# Editing a minibinder against APH

The target is APH, a bacterial protein.

Target sequence: MANNLQLVKSEIGISEQLETRYRKWLDNDVLWADFTQFIHGDLYAGHVLASKDGAVSGVIDWSTAHIDDPAIDFAGHVTLFGEESLKTLIIEYEKLGGKVWNKLYEQTLERAAASPLMYGLFALETQNESLIVGAKAQLGVI

Starting binder sequence: QPERLFGNMRDLLRQAAEEGLDPDEVKQLAYFIALQFATAWARVLVRINGKGSVEEVRELAAGANDLDDDDYEAIAELLRSQ

Predicted structure:
Amino acid sequence: MANNLQLVKSEIGISEQLETRYRKWLDNDVLWADFTQFIHGDLYAGHVLASKDGAVSGVIDWSTAHIDDPAIDFAGHVTLFGEESLKTLIIEYEKLGGKVWNKLYEQTLERAAASPLMYGLFALETQNESLIVGAKAQLGVI
Amino acid sequence: QPERLFGNMRDLLRQAAEEGLDPDEVKQLAYFIALQFATAWARVLVRINGKGSVEEVRELAAGANDLDDDDYEAIAELLRSQ
Repeated sequence: MANNLQLVKSEIGISEQLETRYRKWLDNDVLWADFTQFIHGDLYAGHVLASKDGAVSGVIDWSTAHIDDPAIDFAGHVTLFGEESLKTLIIEYEKLGGKVWNKLYEQTLERAAASPLMYGLFALETQNESLIVGAKAQLGVI
Repeated sequence: QPERLFGNMRDLLRQAAEEGLDPDEVKQLAYFIALQFATAWARVLVRINGKGSVEEVRELAAGANDLDDDDYEAIAELLRSQ
């Protein structure tokens, strides 16, 4: 993750405020789980399908599935439904047998706040100038 | 074709406001929808993160995705590395 931050900084730029937040986050070891899990990697409301009765019928776009920080798959919920809903999500996840740690909530908020950084990485990977301009705006360069 | 329920629910809230539900009714609908999503999201996360099995991924993907047997074998290898 530190290499990715440096790459985005050098190729796109990052405001001083966001860079300070991201470096503090990456250095704050107590936020991070001591384990990793298989994750979807791009889980948000647009990739979850439901039948007419409201039951989940599928999950799409598994191209970024890998083993990483479990908080990554929680972050998409925060963006749409907010911090109070995230508390409910974590409670229900643990009730169903999901593995949690005491800072999962805070780590998920940092993951959601890192969305501009992840957008910048995607823009560089695809070499799409329109996405790079958008990433500069989100990262506070323009 | 299965609907993208979470995206559709955002559109439903927008449509409800445009159709003249008063702000308190829209807020109550939004609260109810958020609660349903938190519960549904937790079930999805447990099937992905909490159990970590290729069978769960196959079931989730079968309803919506074109993953082939080679893709599932790659996922199975990732899960074995945990």

All structures and changes in binding described here come from a computational model that evaluates predicted interfaces, and none is measured.

## L60F+A61G

L60F+A61G, in the binder's third helix, gives a much poorer predicted binder. In the parent sequence, L60 forms a backbone hydrogen bond with target V59 and rests against target V59 and W62, which binder A61 only grazes. The variant has no reliable pose. Phenylalanine may crowd the site, or glycine may loosen the helix, and neither edit is kept.

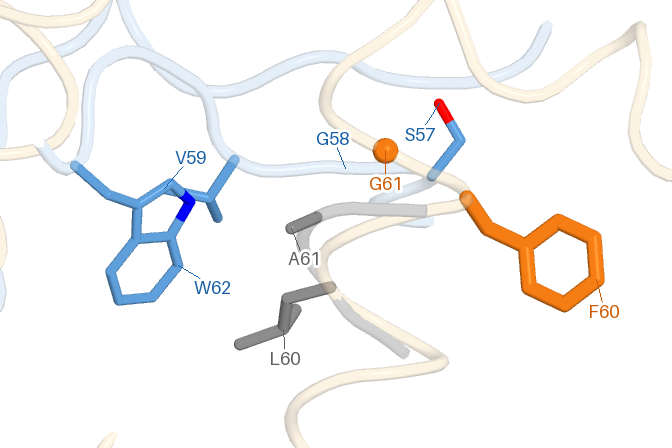
L60F+A61G is laid onto the parent's pose, with old side chains in gray, new ones in orange and target S57, G58, V59 and W62 in blue. These views use one predicted model apiece and draw its polar contacts as dashes; the text goes by what most predictions agree on, which may be fewer bonds.

## L60V+L79F+Q82I

This variant, L60V+L79F+Q82I, is a poorer predicted binder and is dropped. Valine shortens the side chain facing target V59 and W62. Near the binder's C-terminus, the original L79 lies against target F38, and Q82 meets target Q37 and I67. The model cannot place the variant with confidence, so the fate of these contacts is unknown.

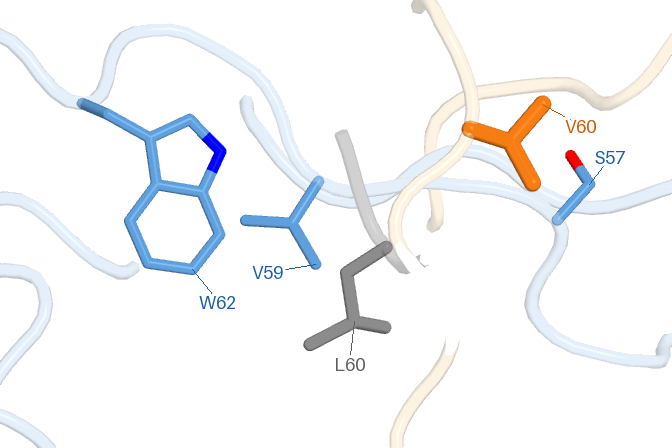
L60V is overlaid on the parent's pose beside target S57, V59 and W62.

## L5Y+A38P+I48Y

Combining L5Y+A38P+I48Y makes a far poorer predicted binder. Binder L5 originally touches target A50, A38 sits against target T88 and L89, and I48 nestles among target F38, I39, H40, L43 and W62. No dependable pose emerges. Proline could distort helix 2, and either tyrosine could be too large, but these effects cannot be separated. The parent sequence stays.

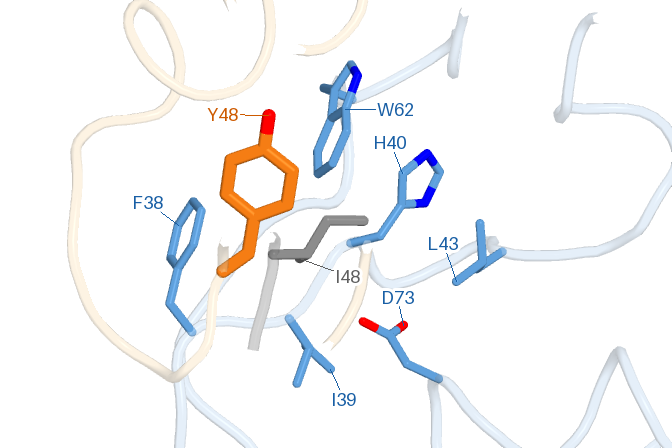
I48Y is shown among target F38, I39, H40, L43 and W62.

## R4S

R4S, in the binder's N-terminal loop, produces a better predicted binder. Arginine forms a hydrogen bond to the backbone of target G46, whereas serine simply rests against that residue. The gains appear next door: binder L5 and F6 both form backbone hydrogen bonds with target A45, and L5 also packs against it. The smaller side chain probably lets the two backbones settle together. R4S joins the parent sequence.

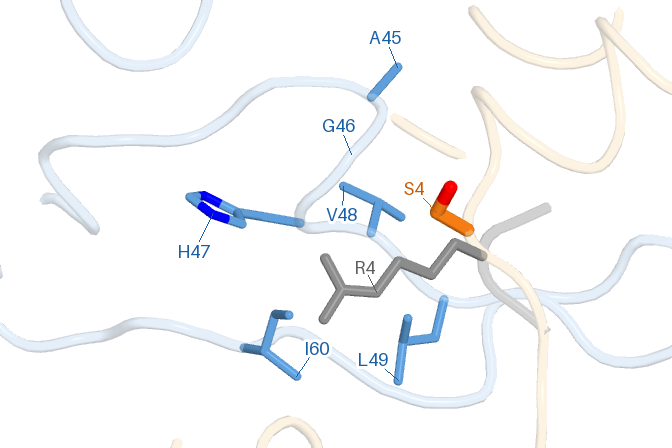
R4S appears beside target A45, G46, H47, V48 and L49.

## L78P

With L78P, the design becomes a much poorer predicted binder. Leucine in helix 4 contacts target F38, H66 and I67, while proline loses H66. Binder D66 also loses its hydrogen bond to the backbone of target D61. Proline lacks the amide hydrogen that holds a helix together, so the disturbance plausibly spreads beyond one side chain. Leucine is retained.

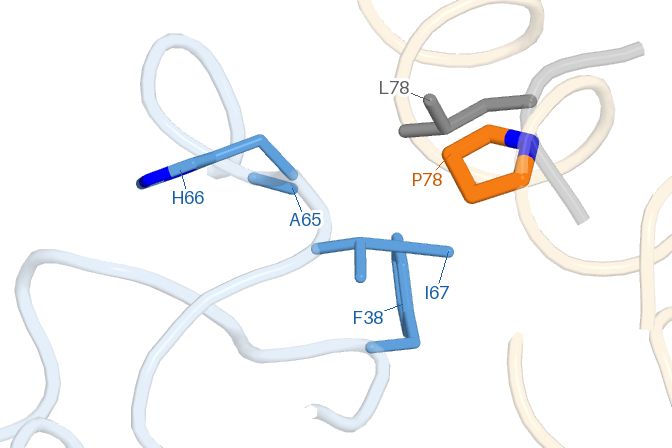
L78P is shown with target F38, A65, H66 and I67.

## L5M+N49Q

L5M+N49Q yields a far better predicted binder. In helix 1, methionine keeps leucine's backbone hydrogen bonds and packing with target A45 and V48, and also reaches target A50 and F81. In helix 2, glutamine preserves asparagine's hydrogen bond to target D73. It gives up a bond to the backbone of target F38, but gains bonds to target Q37 and the backbone of target P70, which it also packs against.

Binder W41 loses contact with target F81. Extra reach and flexibility may suit both edited sites, although neither edit is tested alone. Both are carried forward.

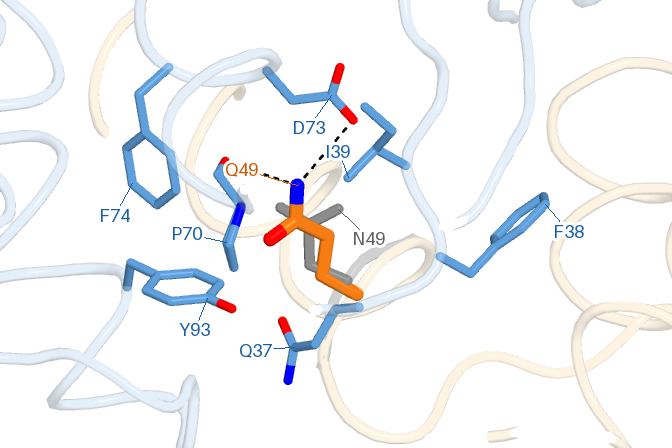
N49Q is drawn with target Q37, F38, P70 and D73.

## M5F+L67F

The pair M5F+L67F is a much poorer predicted binder and is set aside. Binder F5 keeps the backbone hydrogen bonds but trades target F81 for V56. In the loop before helix 4, L67 leans on target W62, whereas F67 finds no lasting partner. Binder N8 also loses its bond to the backbone of target A50. Despite new packing by binder L45 and I48, one or both rigid rings seem to fit badly.

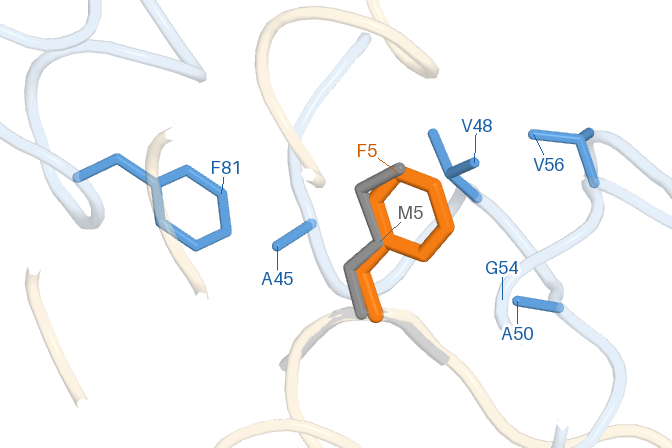
M5F is shown near target A45, V48, A50, V56 and F81.

## M9Q+L45F+S81Y

A far poorer predicted binder results from M9Q+L45F+S81Y. In the parent sequence, M9 covers target L80 and F81, L45 meets target D73, F74 and Y93, and S81 just brushes target I67. The variant's pose is uncertain. A polar glutamine on a greasy patch and an oversized ring at binder position 45 are both possible causes. None of the edits is kept.

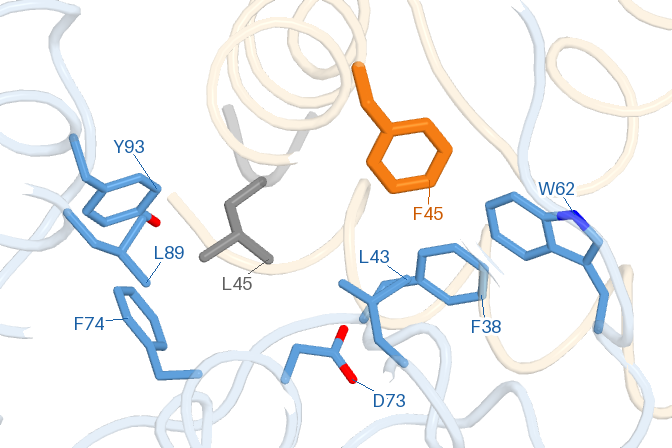
L45F is laid onto the parent's pose among target L43, D73, F74, L89 and Y93.

## F6R+W41D+L45I+I75L

F6R+W41D+L45I+I75L gives a much poorer predicted binder, with no trustworthy pose. Binder W41 normally fills a pocket lined by target L43, Y44, A45, V48, G76, H77 and L89, and bonds to the backbone of target D73. A small, charged aspartate there is the obvious suspect. However, the other edits alter residues facing target A45 and L80, F74 and Y93, and F38, so the blame cannot be assigned. The parent sequence is unchanged.

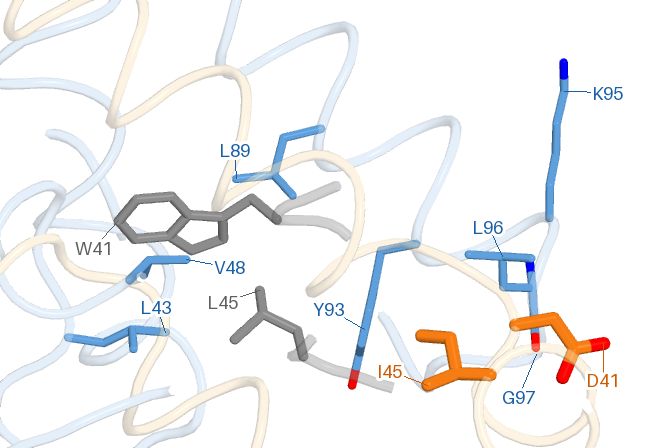
W41D+L45I is overlaid on the parent's pose near target L43, V48, L89 and Y93.

## F6R+G63P+L79I

The variant F6R+G63P+L79I is a better predicted binder. Arginine keeps phenylalanine's backbone hydrogen bond with target A45 and its packing against target A45 and L80, and adds target G46. Its long carbon stem can apparently stand in for the ring. In helix 3, P63 touches target G58 where glycine had no steady partner, while binder I79 still meets target F38. Binder L12 gains contact with target K52. All three edits enter the parent sequence, with the credit unresolved.

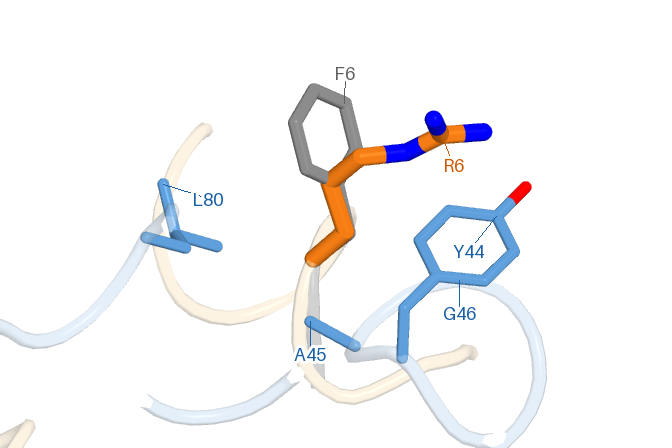
F6R appears alongside target Y44, A45, G46 and L80.

## R6P

R6P alone makes a far poorer predicted binder. Proline touches the same target residues as arginine, A45, G46 and L80, but the backbone hydrogen bond with A45 disappears. Nearby, binder M5 loses target A50 and binder N8 rearranges its contacts. Because proline's backbone nitrogen cannot donate a hydrogen bond, the result suggests that the main chain matters greatly here. Arginine stays.

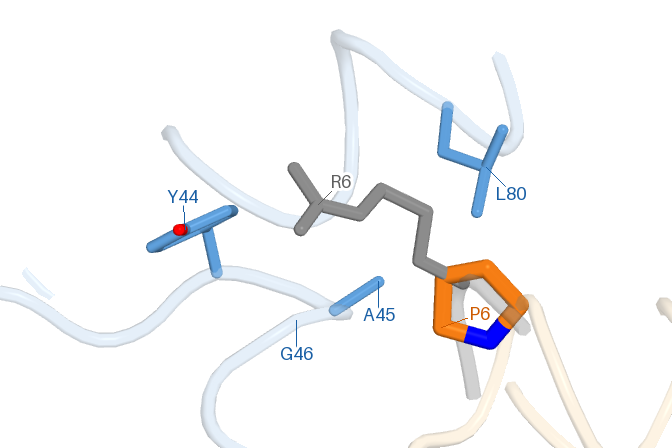
R6P is shown with target Y44, A45, G46 and L80.

## A34Q+V46L+Q49F

A34Q+V46L+Q49F, all in helix 2, leaves predicted binding about the same. Binder Q34 still touches target F81 but loses alanine's hydrogen bond to target S85, and L46 keeps valine's contacts with target Y93 and L96. Binder F49 exchanges hydrogen bonds to target P70 and D73 for broader packing that includes target I39, F74 and Y93. Added nonpolar contact may offset the lost bonds. The edits are not adopted.

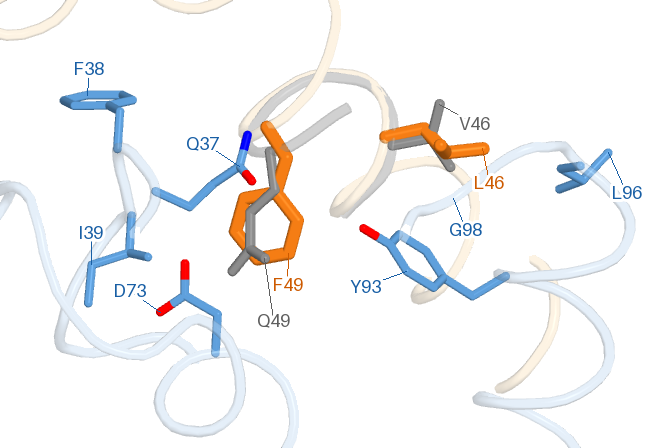
V46L+Q49F is drawn beside target Q37, I39, D73, Y93 and L96.

## A34Y+Q36N+V44L+V57M

Together, A34Y+Q36N+V44L+V57M make a much poorer predicted binder and are discarded. Binder Y34 loses the bond to target S85, N36 loses a faint contact with target D53, and M57 keeps target W62 but lets go of F38. Binder position 44 shifts from target V56 to L43, V48 and V59. Binder M5, L12 and F37 also shed contacts while I48 and Q49 gain some, so the added bulk may be changing how the binder sits.

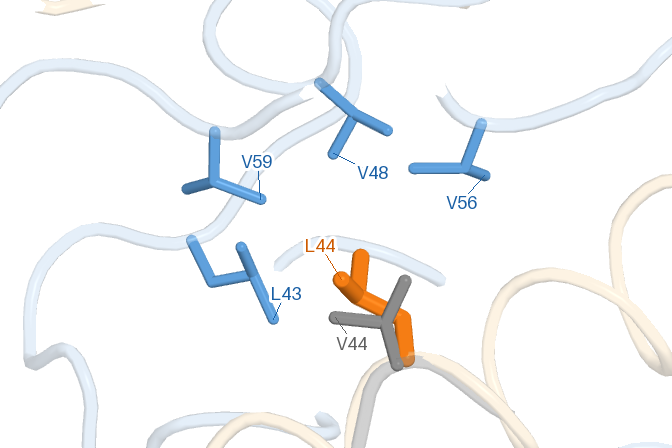
V44L is shown among target L43, V48, V56 and V59.

## I75M

I75M gives a comparable predicted binder. Methionine in helix 4 retains isoleucine's contact with target F38 and extends to target A65, while binder L78 picks up target I67. Either hydrophobic side chain seems adequate, and extra contacts need not improve the prediction. The parent sequence keeps isoleucine.

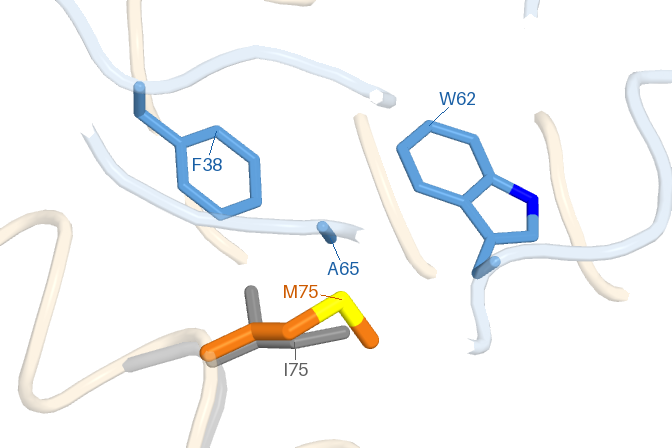
I75M appears next to target F38, W62 and A65.

## M5R+R6I+L12F+A38P

With M5R+R6I+L12F+A38P, the design is a far poorer predicted binder. Binder positions 5 and 6 lose their backbone pairing with the target's A45 to V48 stretch, leaving R5 against target F81 and I6 without a stable partner. Binder F12 loses target K52, and binder residues 2 to 4 lose their contacts too. Binder P38 still meets target T88 and L89, though it may strain helix 2. Displacement of the N-terminal segment is a likely cause, and no edit is kept.

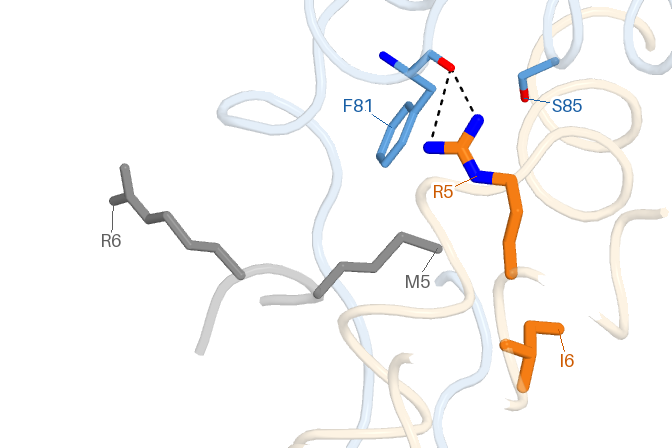
M5R+R6I is shown near target F81 and S85, with the old binder laid onto the new pose.

## P2L+E3I+L12R+D71Q

P2L+E3I+L12R+D71Q is a better predicted binder and becomes the parent sequence. Binder L2 touches target L49 as proline did, and I3 keeps the backbone hydrogen bond with target A50. Binder R12 only skims target K52 and G54, where leucine packed against K52, and position 71 still has no steady target contact.

Binder N8 moves its hydrogen bond from the backbone of target A50 to that of S51, and binder F37 gains target A50 as M5 loses it. These small shifts do not clearly explain the improvement, though isoleucine's preference for an extended backbone might help.

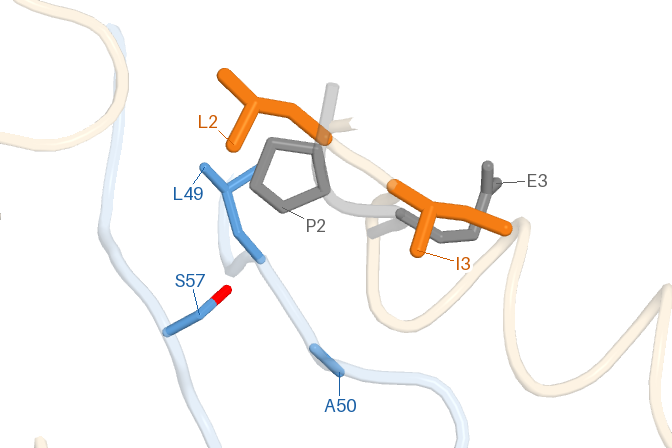
P2L+E3I is drawn with target L49, A50 and S57.

## F37L+G52E+A61Q

F37L+G52E+A61Q produces a much poorer predicted binder and is dropped. Binder F37 spans target A50, G54 and F81, whereas leucine reaches only F81. Binder M9 also loses target L80. Loop position 52 of the binder has no steady contact either way, and Q61 touches target W62 as alanine did. The missing ring is a plausible cause, but replacing a loop glycine could also strain the fold.

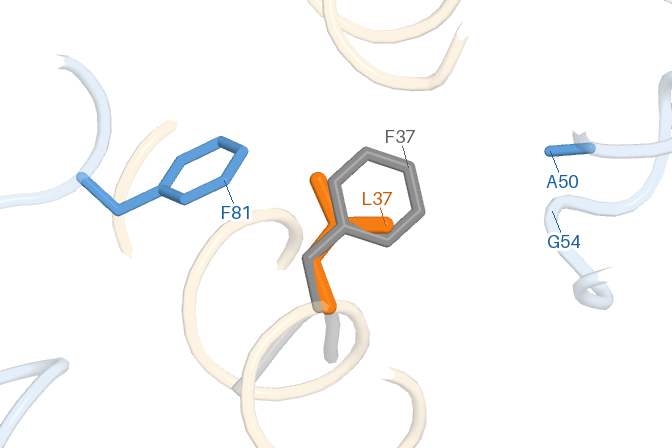
F37L is shown beside target A50, G54 and F81.

## A34S+A40I+I48A+P63E

The combination A34S+A40I+I48A+P63E is a poorer predicted binder. Binder I48 packs against target F38, I39 and W62, while alanine scarcely reaches F38 and W62, probably leaving a gap. Binder S34 preserves alanine's contacts, position 40 remains a glancing contact, and position 63 moves from target G58 to V56. Binder Q36 and F37 lose contacts as well, so the gap may be only part of the cause. The edits are not kept.

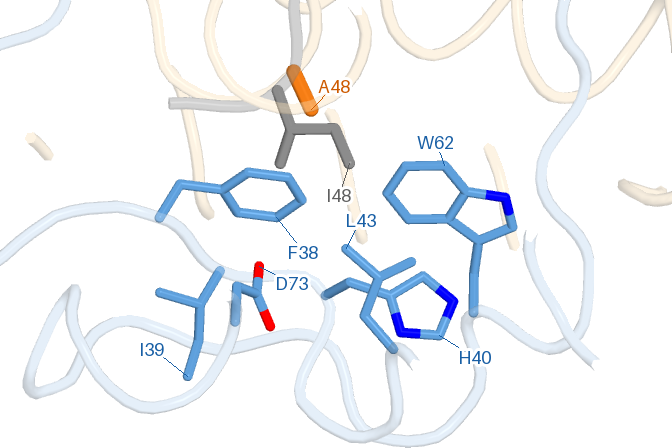
I48A appears among target F38, I39, H40, L43 and W62.

## The resulting design

The best design carries P2L+E3I+R4S+L5M+F6R+L12R+N49Q+G63P+D71Q+L79I. It is a far better predicted binder than the starting sequence, and its interface is modelled with confidence.

Final binder sequence: QLISMRGNMRDRLRQAAEEGLDPDEVKQLAYFIALQFATAWARVLVRIQGKGSVEEVRELAAPANDLDDDQYEAIAELIRSQ

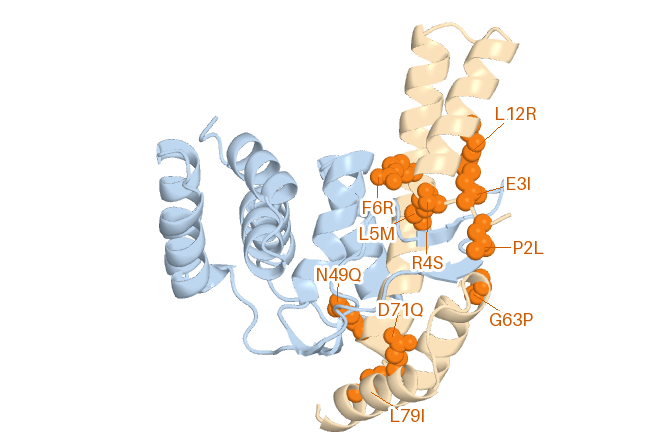
The whole final complex shows the target in pale blue and the binder in pale orange, with side chains that differ from the start as orange spheres.

## What APH wants from a binder

The predictions favor an N-terminal segment that pairs its backbone with target A45, V48 and A50 through binder positions 3, 5 and 6. A small serine at position 4 appears to help this pairing, and it is the only improvement traced to a single edit. The best design has a flexible, hydrophobic methionine at position 5 and arginine at position 6.

Along helix 2, the favored binder keeps W41 in its pocket, aromatic F37 across target A50, G54 and F81, small A38 against target T88 and L89, and aliphatic L45 and I48 against the target's aromatic residues. Binder Q49 supplies hydrogen bonds to target P70 and D73, although phenylalanine is tolerated there in one combination. Farther along, aliphatic side chains at binder positions 57, 60, 67, 75, 78 and 79 cover target F38 and W62.

The clearest thing to avoid is proline at binder position 6 or 78, even though proline at 63 belongs to an improved variant. Combined edits give more tentative warnings against proline at 38, aromatic rings at 5, 45, 48, 60 or 67, and smaller side chains at 37, 41 or 48. Overall, the predictions favor intact backbone hydrogen bonds and hydrophobic side chains sized to the space available.